A tyrosine stood on one helix of the target, with side chains from two loops of the starting nanobody gathered around it. Nearby lay a strand whose backbone was available for pairing. The target was a peptidase C39 domain-containing protein from Candidatus Pacearchaeota, possibly a single domain of it. Every structure and effect described here was predicted, and none rests on a binding measurement.

Target sequence: MMVQIPYYEQETNYTCGPACMRMVLGSLGIKKSEKQITKLIGTNKIRGTNHRDFLSVVEKYKLRYSVQREATIDELKYFYKNHYKIIVCYFHPTEKIGHYAVVRKLTPTKITLMDPVDGPNKTYSLSYFQKIWSSRKTYNKERSWLMAIRN

Starting nanobody: QVQLVESGGGLVQPGGSLRLSCAASGSTDDILNRGWYRQAPGKQRELVAHILPLGRARYADSVKGRFTISRDNAKNTVYLQMNSLKPEDTAVYYCNENWNFYESDEGPVVGRDSSWGQGTQVTVSS

The predicted pose of the binder on its target:
């Protein structure tokens, strides 16, 4: 199922976290610039955005959230089915760094990401995504991390 | 508003077993995160076990291998099977329900707007 999420490209090489949160907030009717979100989160060019940094945003706006480590594909599908906006952290195969993206669409075999670098329709097979999602080369070196957010 | 009711506590000898239940009244919502915490006299409330919507569980180190958390979403009920009970397991046991969940590298963190039951006493004594 397709979710209507506004696409925003990251404005710097280290702001994929703020860009993803901007997309999520926009889909919930909360309009903020990347710079406003970067300041709220504390993103910087040395460490980017750590997983826990997102909490400041969801607490500020009183959003419901589930932040999970070592999540399964079935759990990812469960949150998608339940209309959560989902940020994932995975090892980007071209940039070779931890990277955030927003889940746009899930089918039984494919994931489509709104990716702050690769555009609004970056698609992987789920089996390949699971490999790059479960890598310890992500932010905080955590495997299969997700943050699910809703009103 | 969800009301949580614990049951199954009591007095048991060391090595014994108890099964705690936590029934939630009101609408069923399988997405809610549920768990068991305990508080001994003079101590802070501590995590015992946590269970995610699809059944993946986390345990405090002190209870691993002895306690099992499970959930029955059709009955809106969470269970804690406690085996090989020890005197240090003596506490009031509280069930917890929360829309919000955050798992840190040091374990689950109690989220904003948690709902708690009234508690059930477990006493492990000769």

Residues are numbered sequentially along each chain, without an antibody numbering scheme. The tyrosine was the target's Tyr78, met by the binder's Ile31 in CDR1 and Pro53 and Leu54 in CDR2. In CDR3, the binder's Phe101 and Glu103 paired their backbones with the target strand at Tyr65 and Val67. Each variant was built on and compared with the reference, the best design up to that point.

## Variant 1: R56M

R56M, in CDR2, was predicted to weaken binding severely. The binder's Arg56 had formed a salt bridge with the target's Glu75 and hydrogen bonds to Gln68 and the backbone of Arg69. Methionine is long and flexible but has neither the charge nor the donors for these bonds. The variant could not be placed reliably on the target, which suggested that the arginine helped anchor CDR2.

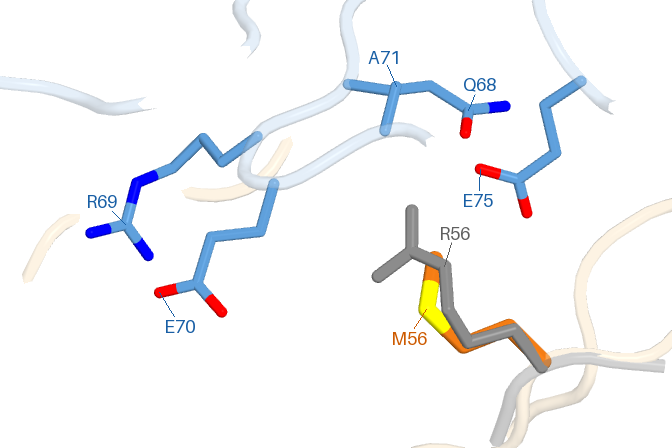
R56M laid onto the earlier design's pose near the target's Gln68, Arg69 and Glu75, with the old side chain gray, the new one orange and target residues blue. The close-ups each come from a single predicted structure, whose polar contacts are dashed; a bond that most other predictions lack is treated as absent in the text.

## Variant 2: L54Y, Y102R, R112K

With L54Y in CDR2 and Y102R and R112K in CDR3, predicted affinity fell sharply. Tyr54 kept leucine's packing on the target's Glu75 and Tyr78, lost Asp74, and added Phe79 and a hydrogen bond to Gln68. Arg102 still touched the target's Leu55 and Val67 but no longer Arg52, a like charge. Lys112 held no lasting contact, whereas arginine had bridged to the target's Glu59 and reached Lys62 and the Leu63 backbone. The CDR3 losses may have outweighed any CDR2 gain.

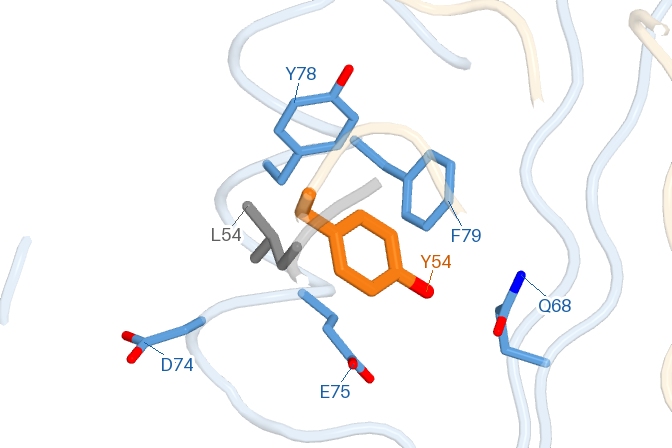
L54Y beside the target's Gln68, Glu75, Tyr78 and Phe79.

## Variant 3: P53W

The CDR2 mutation P53W was predicted to impair binding. Tryptophan lay against the target's Tyr78 as proline had, so the larger ring found no new partner. The binder's Arg58 even gained a salt bridge to the target's Glu70. The contacts did not explain the decline.

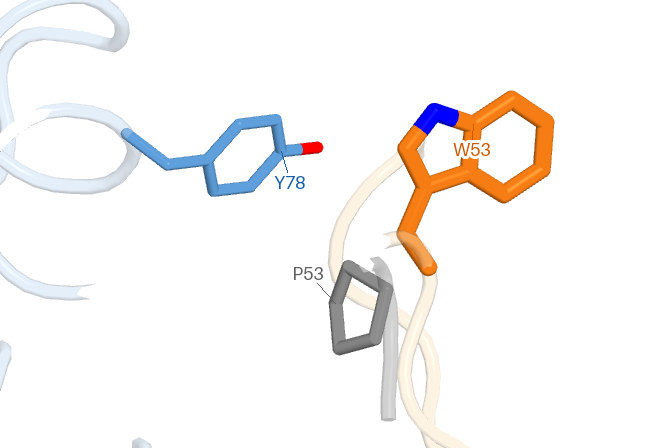
P53W next to the target's Tyr78.

## Variant 4: L54K, R56K, R112Y

Combining L54K and R56K in CDR2 with R112Y in CDR3 was predicted to destabilize the complex greatly. No dependable pose emerged, leaving the new contacts unknown. Lysine at 54 put a charge where leucine had packed on the target's Tyr78, lysine at 56 offered fewer hydrogen-bonding options than arginine, and tyrosine at 112 could not form a salt bridge with the target's Glu59. Any of these could have contributed.

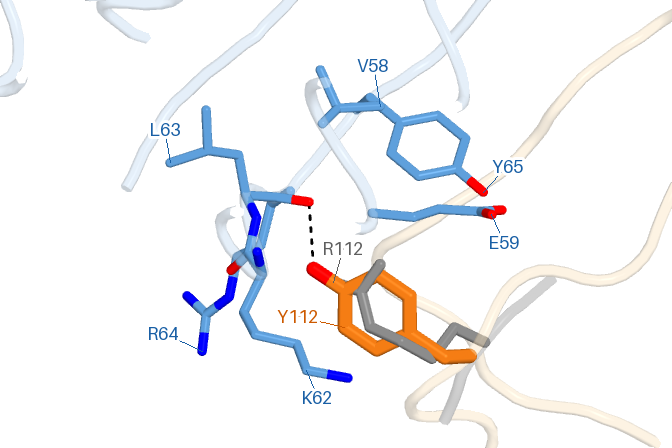
R112Y near the target's Glu59, Lys62 and Leu63.

## Variant 5: D105N

D105N, in CDR3, left predicted affinity essentially unchanged. The binder's Asp105 had only grazed the target's Arg69 and Glu142, while asparagine made a hydrogen bond to Arg69. A bond at the rim, where water competes, may be worth little. The starting design remained the reference.

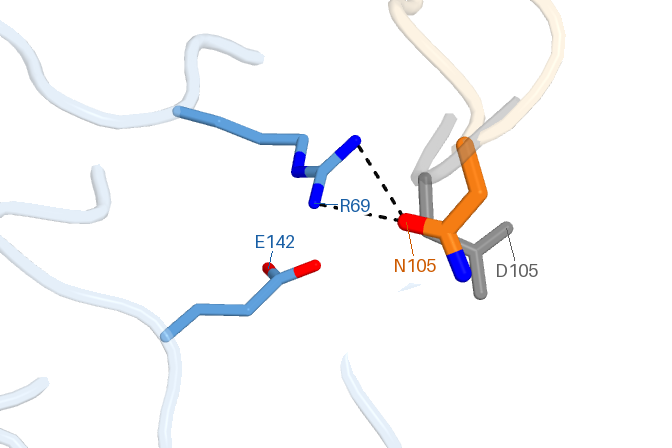
D105N with the target's Arg69 and Glu142.

## Variant 6: R58D, W99N, R112K

Under R58D in CDR2 and W99N and R112K in CDR3, the modelled interface deteriorated drastically. The binder's Arg58 had only brushed the target's Arg69 and Glu70, but Trp99 had rested on Arg64 and Arg112 had paired with Glu59. Asparagine lacks the broad face that tryptophan can offer an arginine. With the variant's position on the target uncertain, the mutations' effects could not be separated.

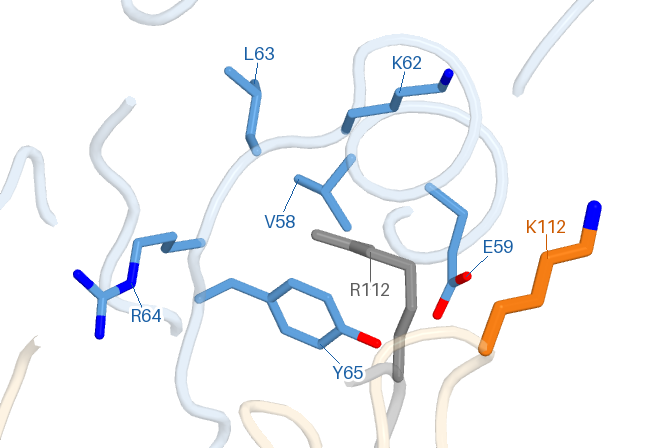
R112K near the target's Glu59, Lys62 and Leu63.

## Variant 7: F101I

F101I, in CDR3, was predicted to strengthen binding. Isoleucine preserved the backbone hydrogen bonds to the target's Tyr65 and Val67 and the packing on Ser66, while giving up Gln68. The binder's Arg112 also gained a hydrogen bond to the backbone of the target's Val58. Side chains branched at the beta carbon favor an extended backbone, so isoleucine plausibly suited the strand pairing better. This variant became the reference.

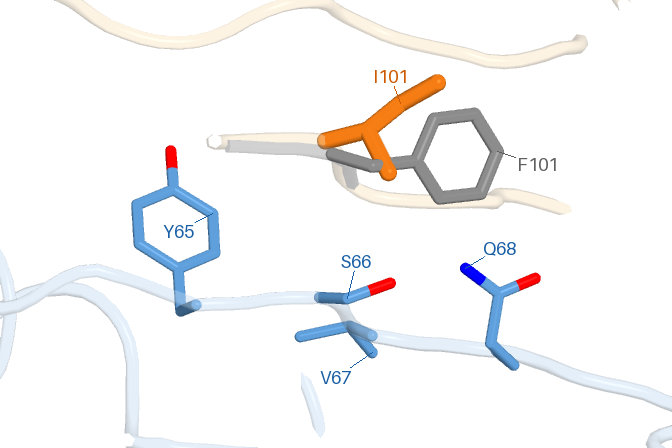
F101I along the target's Tyr65, Ser66, Val67 and Gln68.

## Variant 8: Y102K

Predicted affinity fell steeply with Y102K in CDR3. The binder's Tyr102 had packed on the target's Arg52, Leu55 and Val67 and hydrogen-bonded to the Arg52 backbone. Lysine kept only Leu55. Next door, the binder's Glu103 gained a salt bridge to the target's Arg69 but lost its backbone pairing with Val67. The ring seemed to fill the space between helix and strand as a thin, charged chain could not.

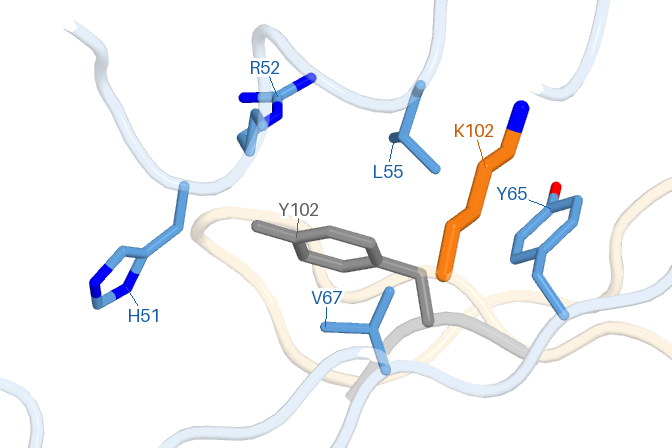
Y102K among the target's Arg52, Leu55 and Val67.

## Variant 9: N100S, D105Y, V109Y

N100S, D105Y and V109Y, all in CDR3, were together predicted to improve binding. Ser100 retained asparagine's packing and hydrogen bond to the backbone of the target's Tyr65. Tyr105 settled against the target's Arg69, Lys141 and Glu142, where aspartate had made only glancing contact. Tyr109 lightly touched the target's Glu59 and Tyr65, while valine had had no regular partner. The added aromatic surface may have helped, although the binder's Arg112 lost its bonds to the target backbone. No mutation could be credited alone, and all three entered the reference.

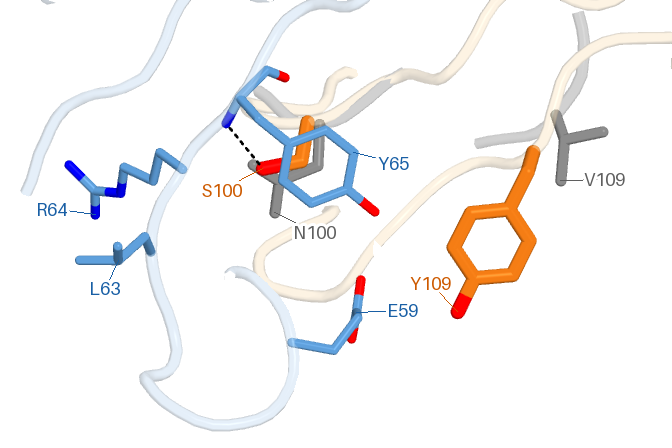
N100S and V109Y near the target's Glu59, Arg64 and Tyr65.

## Variant 10: I101F

The reversion I101F was predicted to weaken binding. Backbone pairing with the target's Tyr65 and Val67 survived, while the binder's Glu103 shifted from the target's Gln68 to Arg69 and its Ile31 reached Phe79. The contacts gave no clear cause, but the result agreed with a preference for isoleucine in this strand.

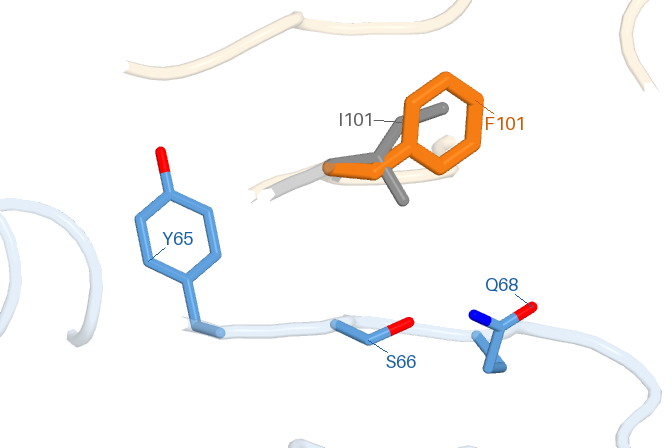
I101F beside the target's Tyr65, Ser66 and Gln68.

## Variant 11: I31F, W99F, I101F

When I31F in CDR1 was joined by W99F and I101F in CDR3, the modelled interface deteriorated markedly. Phe31 kept the target's Tyr78 but lost Asn82 and Tyr84, which isoleucine had reached. Phe99 offered the target's Arg64 a smaller ring than tryptophan had, and Phe101 maintained the backbone pairing. Since I101F alone had cost less, the other mutations probably added to the penalty.

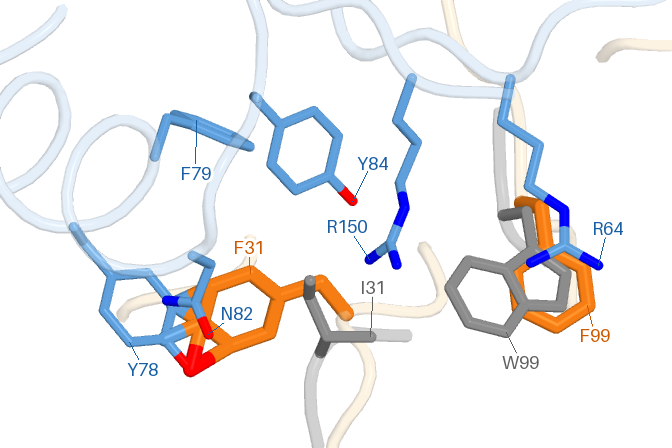
I31F and W99F with the target's Arg64, Tyr78, Asn82 and Tyr84.

## Variant 12: D29K, P53I, A57T

D29K in CDR1, with P53I and A57T in CDR2, was predicted to stabilize the complex. Ile53 took over proline's packing on the target's Tyr78, and positions 29 and 57 had no persistent target contact before or after. CDR1, however, changed partners. The binder's Ile31 left the target's Tyr78, Asn82 and Tyr84, while Asp30 formed a salt bridge with the target's Arg150 and Leu32 packed on its Ser66 and Phe79. The benefit may therefore have been indirect, through a reseated loop. This set was carried forward as the reference.

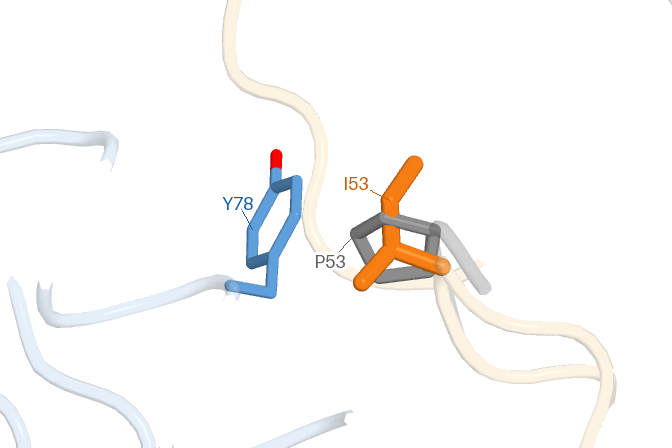
P53I against the target's Tyr78.

## Variant 13: I53H, L54F, S100T

I53H and L54F in CDR2, plus S100T in CDR3, were predicted to impair binding severely. His53 added a hydrogen bond to the target's Tyr78 and reached Tyr84, and Phe54 traded the target's Asp74 for Gln68 and Phe79. Meanwhile the binder's Leu32 lost its hold on the target's Ser66 and Phe79, perhaps displaced by the new rings. Thr100 packed on the target's Arg64 and Tyr65 but lacked serine's hydrogen bond. Either loss could have mattered.

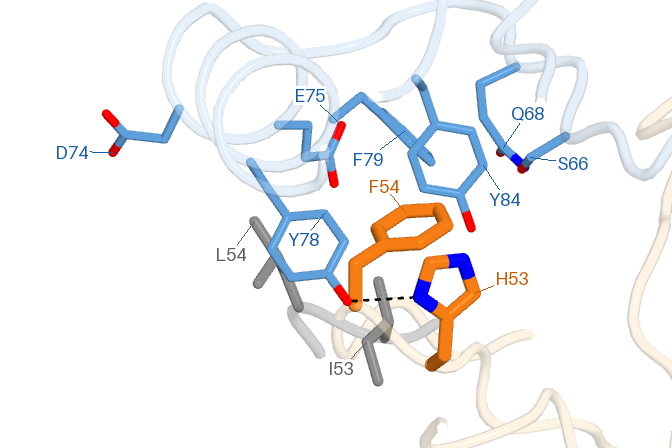
I53H and L54F around the target's Glu75, Tyr78, Phe79 and Tyr84.

## Variant 14: D113Q

With D113Q in CDR3, predicted affinity fell. Aspartate's salt bridge to the target's Arg64 became a hydrogen bond from neutral glutamine, and the binder's Trp99 no longer packed on that arginine. The binder's Asp30 picked up a salt bridge to it, apparently without compensating. The charge at 113 may have held the arginine against the tryptophan.

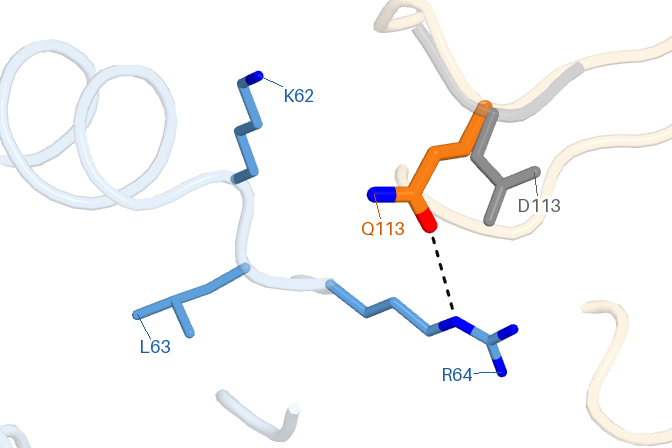
D113Q near the target's Lys62, Leu63 and Arg64.

## Variant 15: S100V

S100V, in CDR3, was predicted to destabilize the complex substantially. Valine cannot reproduce serine's side-chain hydrogen bonding, and both the bond to the target's Tyr65 backbone and the packing there disappeared. The binder's Ile101 also lost its pairing with Tyr65 and its contact with Ser66, and new salt bridges elsewhere did not offset this. Asparagine and serine had made the bond at 100, while threonine and valine had not, suggesting a need for a polar side chain without beta branching.

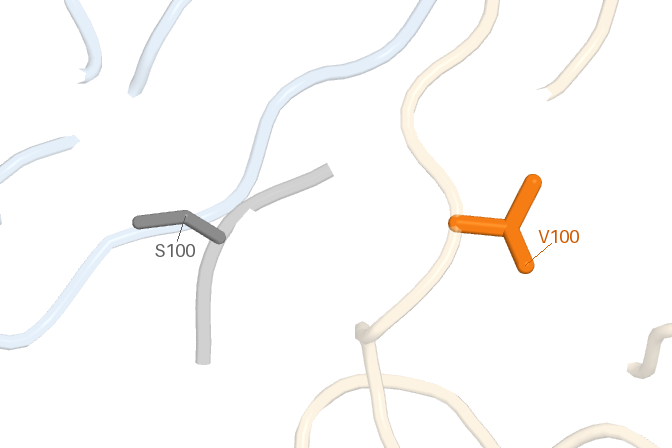
S100V, with the earlier binder laid onto the new pose.

## Variant 16: I101F

Applied to the current reference, I101F was again predicted to impair binding. Phenylalanine kept the backbone pairing but lost isoleucine's packing on the target's Ser66, and the binder's Glu103 once more moved from the target's Gln68 to Arg69. New bonds from the binder's Arg58 to the target's Arg69 backbone and Glu70 were evidently not enough.

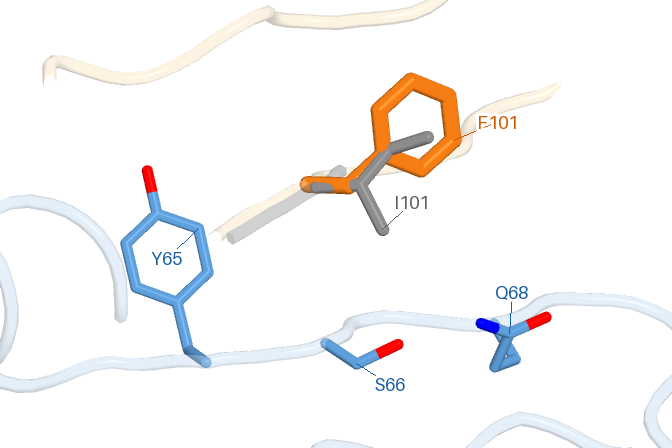
I101F alongside the target's Tyr65, Ser66 and Gln68.

## Variant 17: I101V, Y102N, Y109W

The CDR3 mutations I101V, Y102N and Y109W were predicted to weaken binding. Val101 reproduced isoleucine's contacts, and Trp109 lost only tyrosine's faint touch on the target's Glu59 and Tyr65. Asn102 kept the target's Val67 but gave up Arg52 and Leu55. Removal of that ring was the likeliest cause, though this variant did not isolate it.

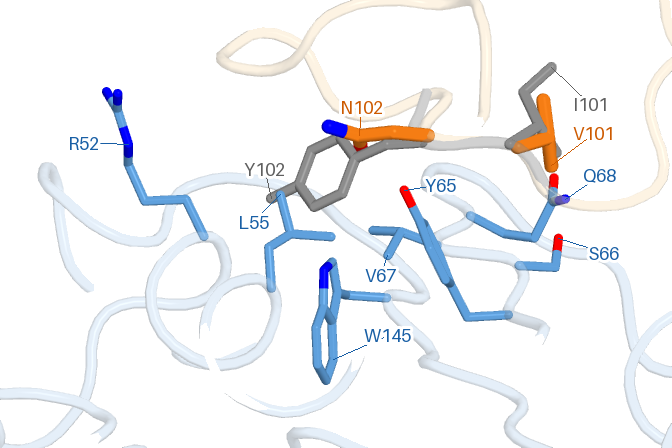
I101V and Y102N near the target's Arg52, Leu55, Ser66 and Val67.

## What the predictions favored

Variant 12 was the best design overall, carrying D29K, P53I, A57T, N100S, F101I, D105Y and V109Y. Its interface was modelled with confidence, and its predicted binding was far stronger than that of the start.

Final sequence: QVQLVESGGGLVQPGGSLRLSCAASGSTKDILNRGWYRQAPGKQRELVAHILILGRTRYADSVKGRFTISRDNAKNTVYLQMNSLKPEDTAVYYCNENWSIYESYEGPYVGRDSSWGQGTQVTVSS

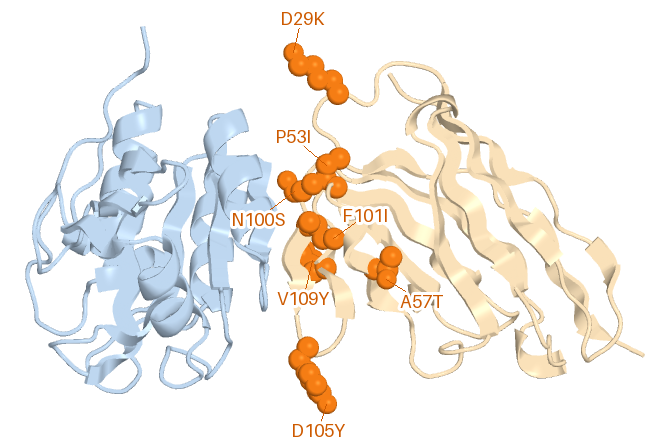
The final complex, with the target pale blue, the binder pale orange and the side chains that differ from the start as orange spheres.

The predictions favored a CDR3 paired backbone to backbone with the target's Tyr65 and Val67 through binder positions 101 and 103. Along that stretch they preferred a small polar residue at 100, isoleucine over phenylalanine at 101, and tyrosine at 102 against the target's Arg52, Leu55 and Val67.

Around this core, they favored complementary charges, with the binder's Arg56 facing the target's Glu75 and its Asp113 facing Arg64, on which Trp99 also packed. Support was less direct for aliphatic residues at 53 and 54 against the target's Tyr78, and for the binder's Leu32 on Phe79 and Asp30 on Arg150.

The changes to avoid were neutralizing 56 or 113, or placing valine at 100, lysine at 102 or tryptophan at 53. Rings at 54 and replacements of Arg112 also fared poorly, though only in combinations. Extra polar contacts at the rim did not make up for disturbing the strand pairing or the packing beside it.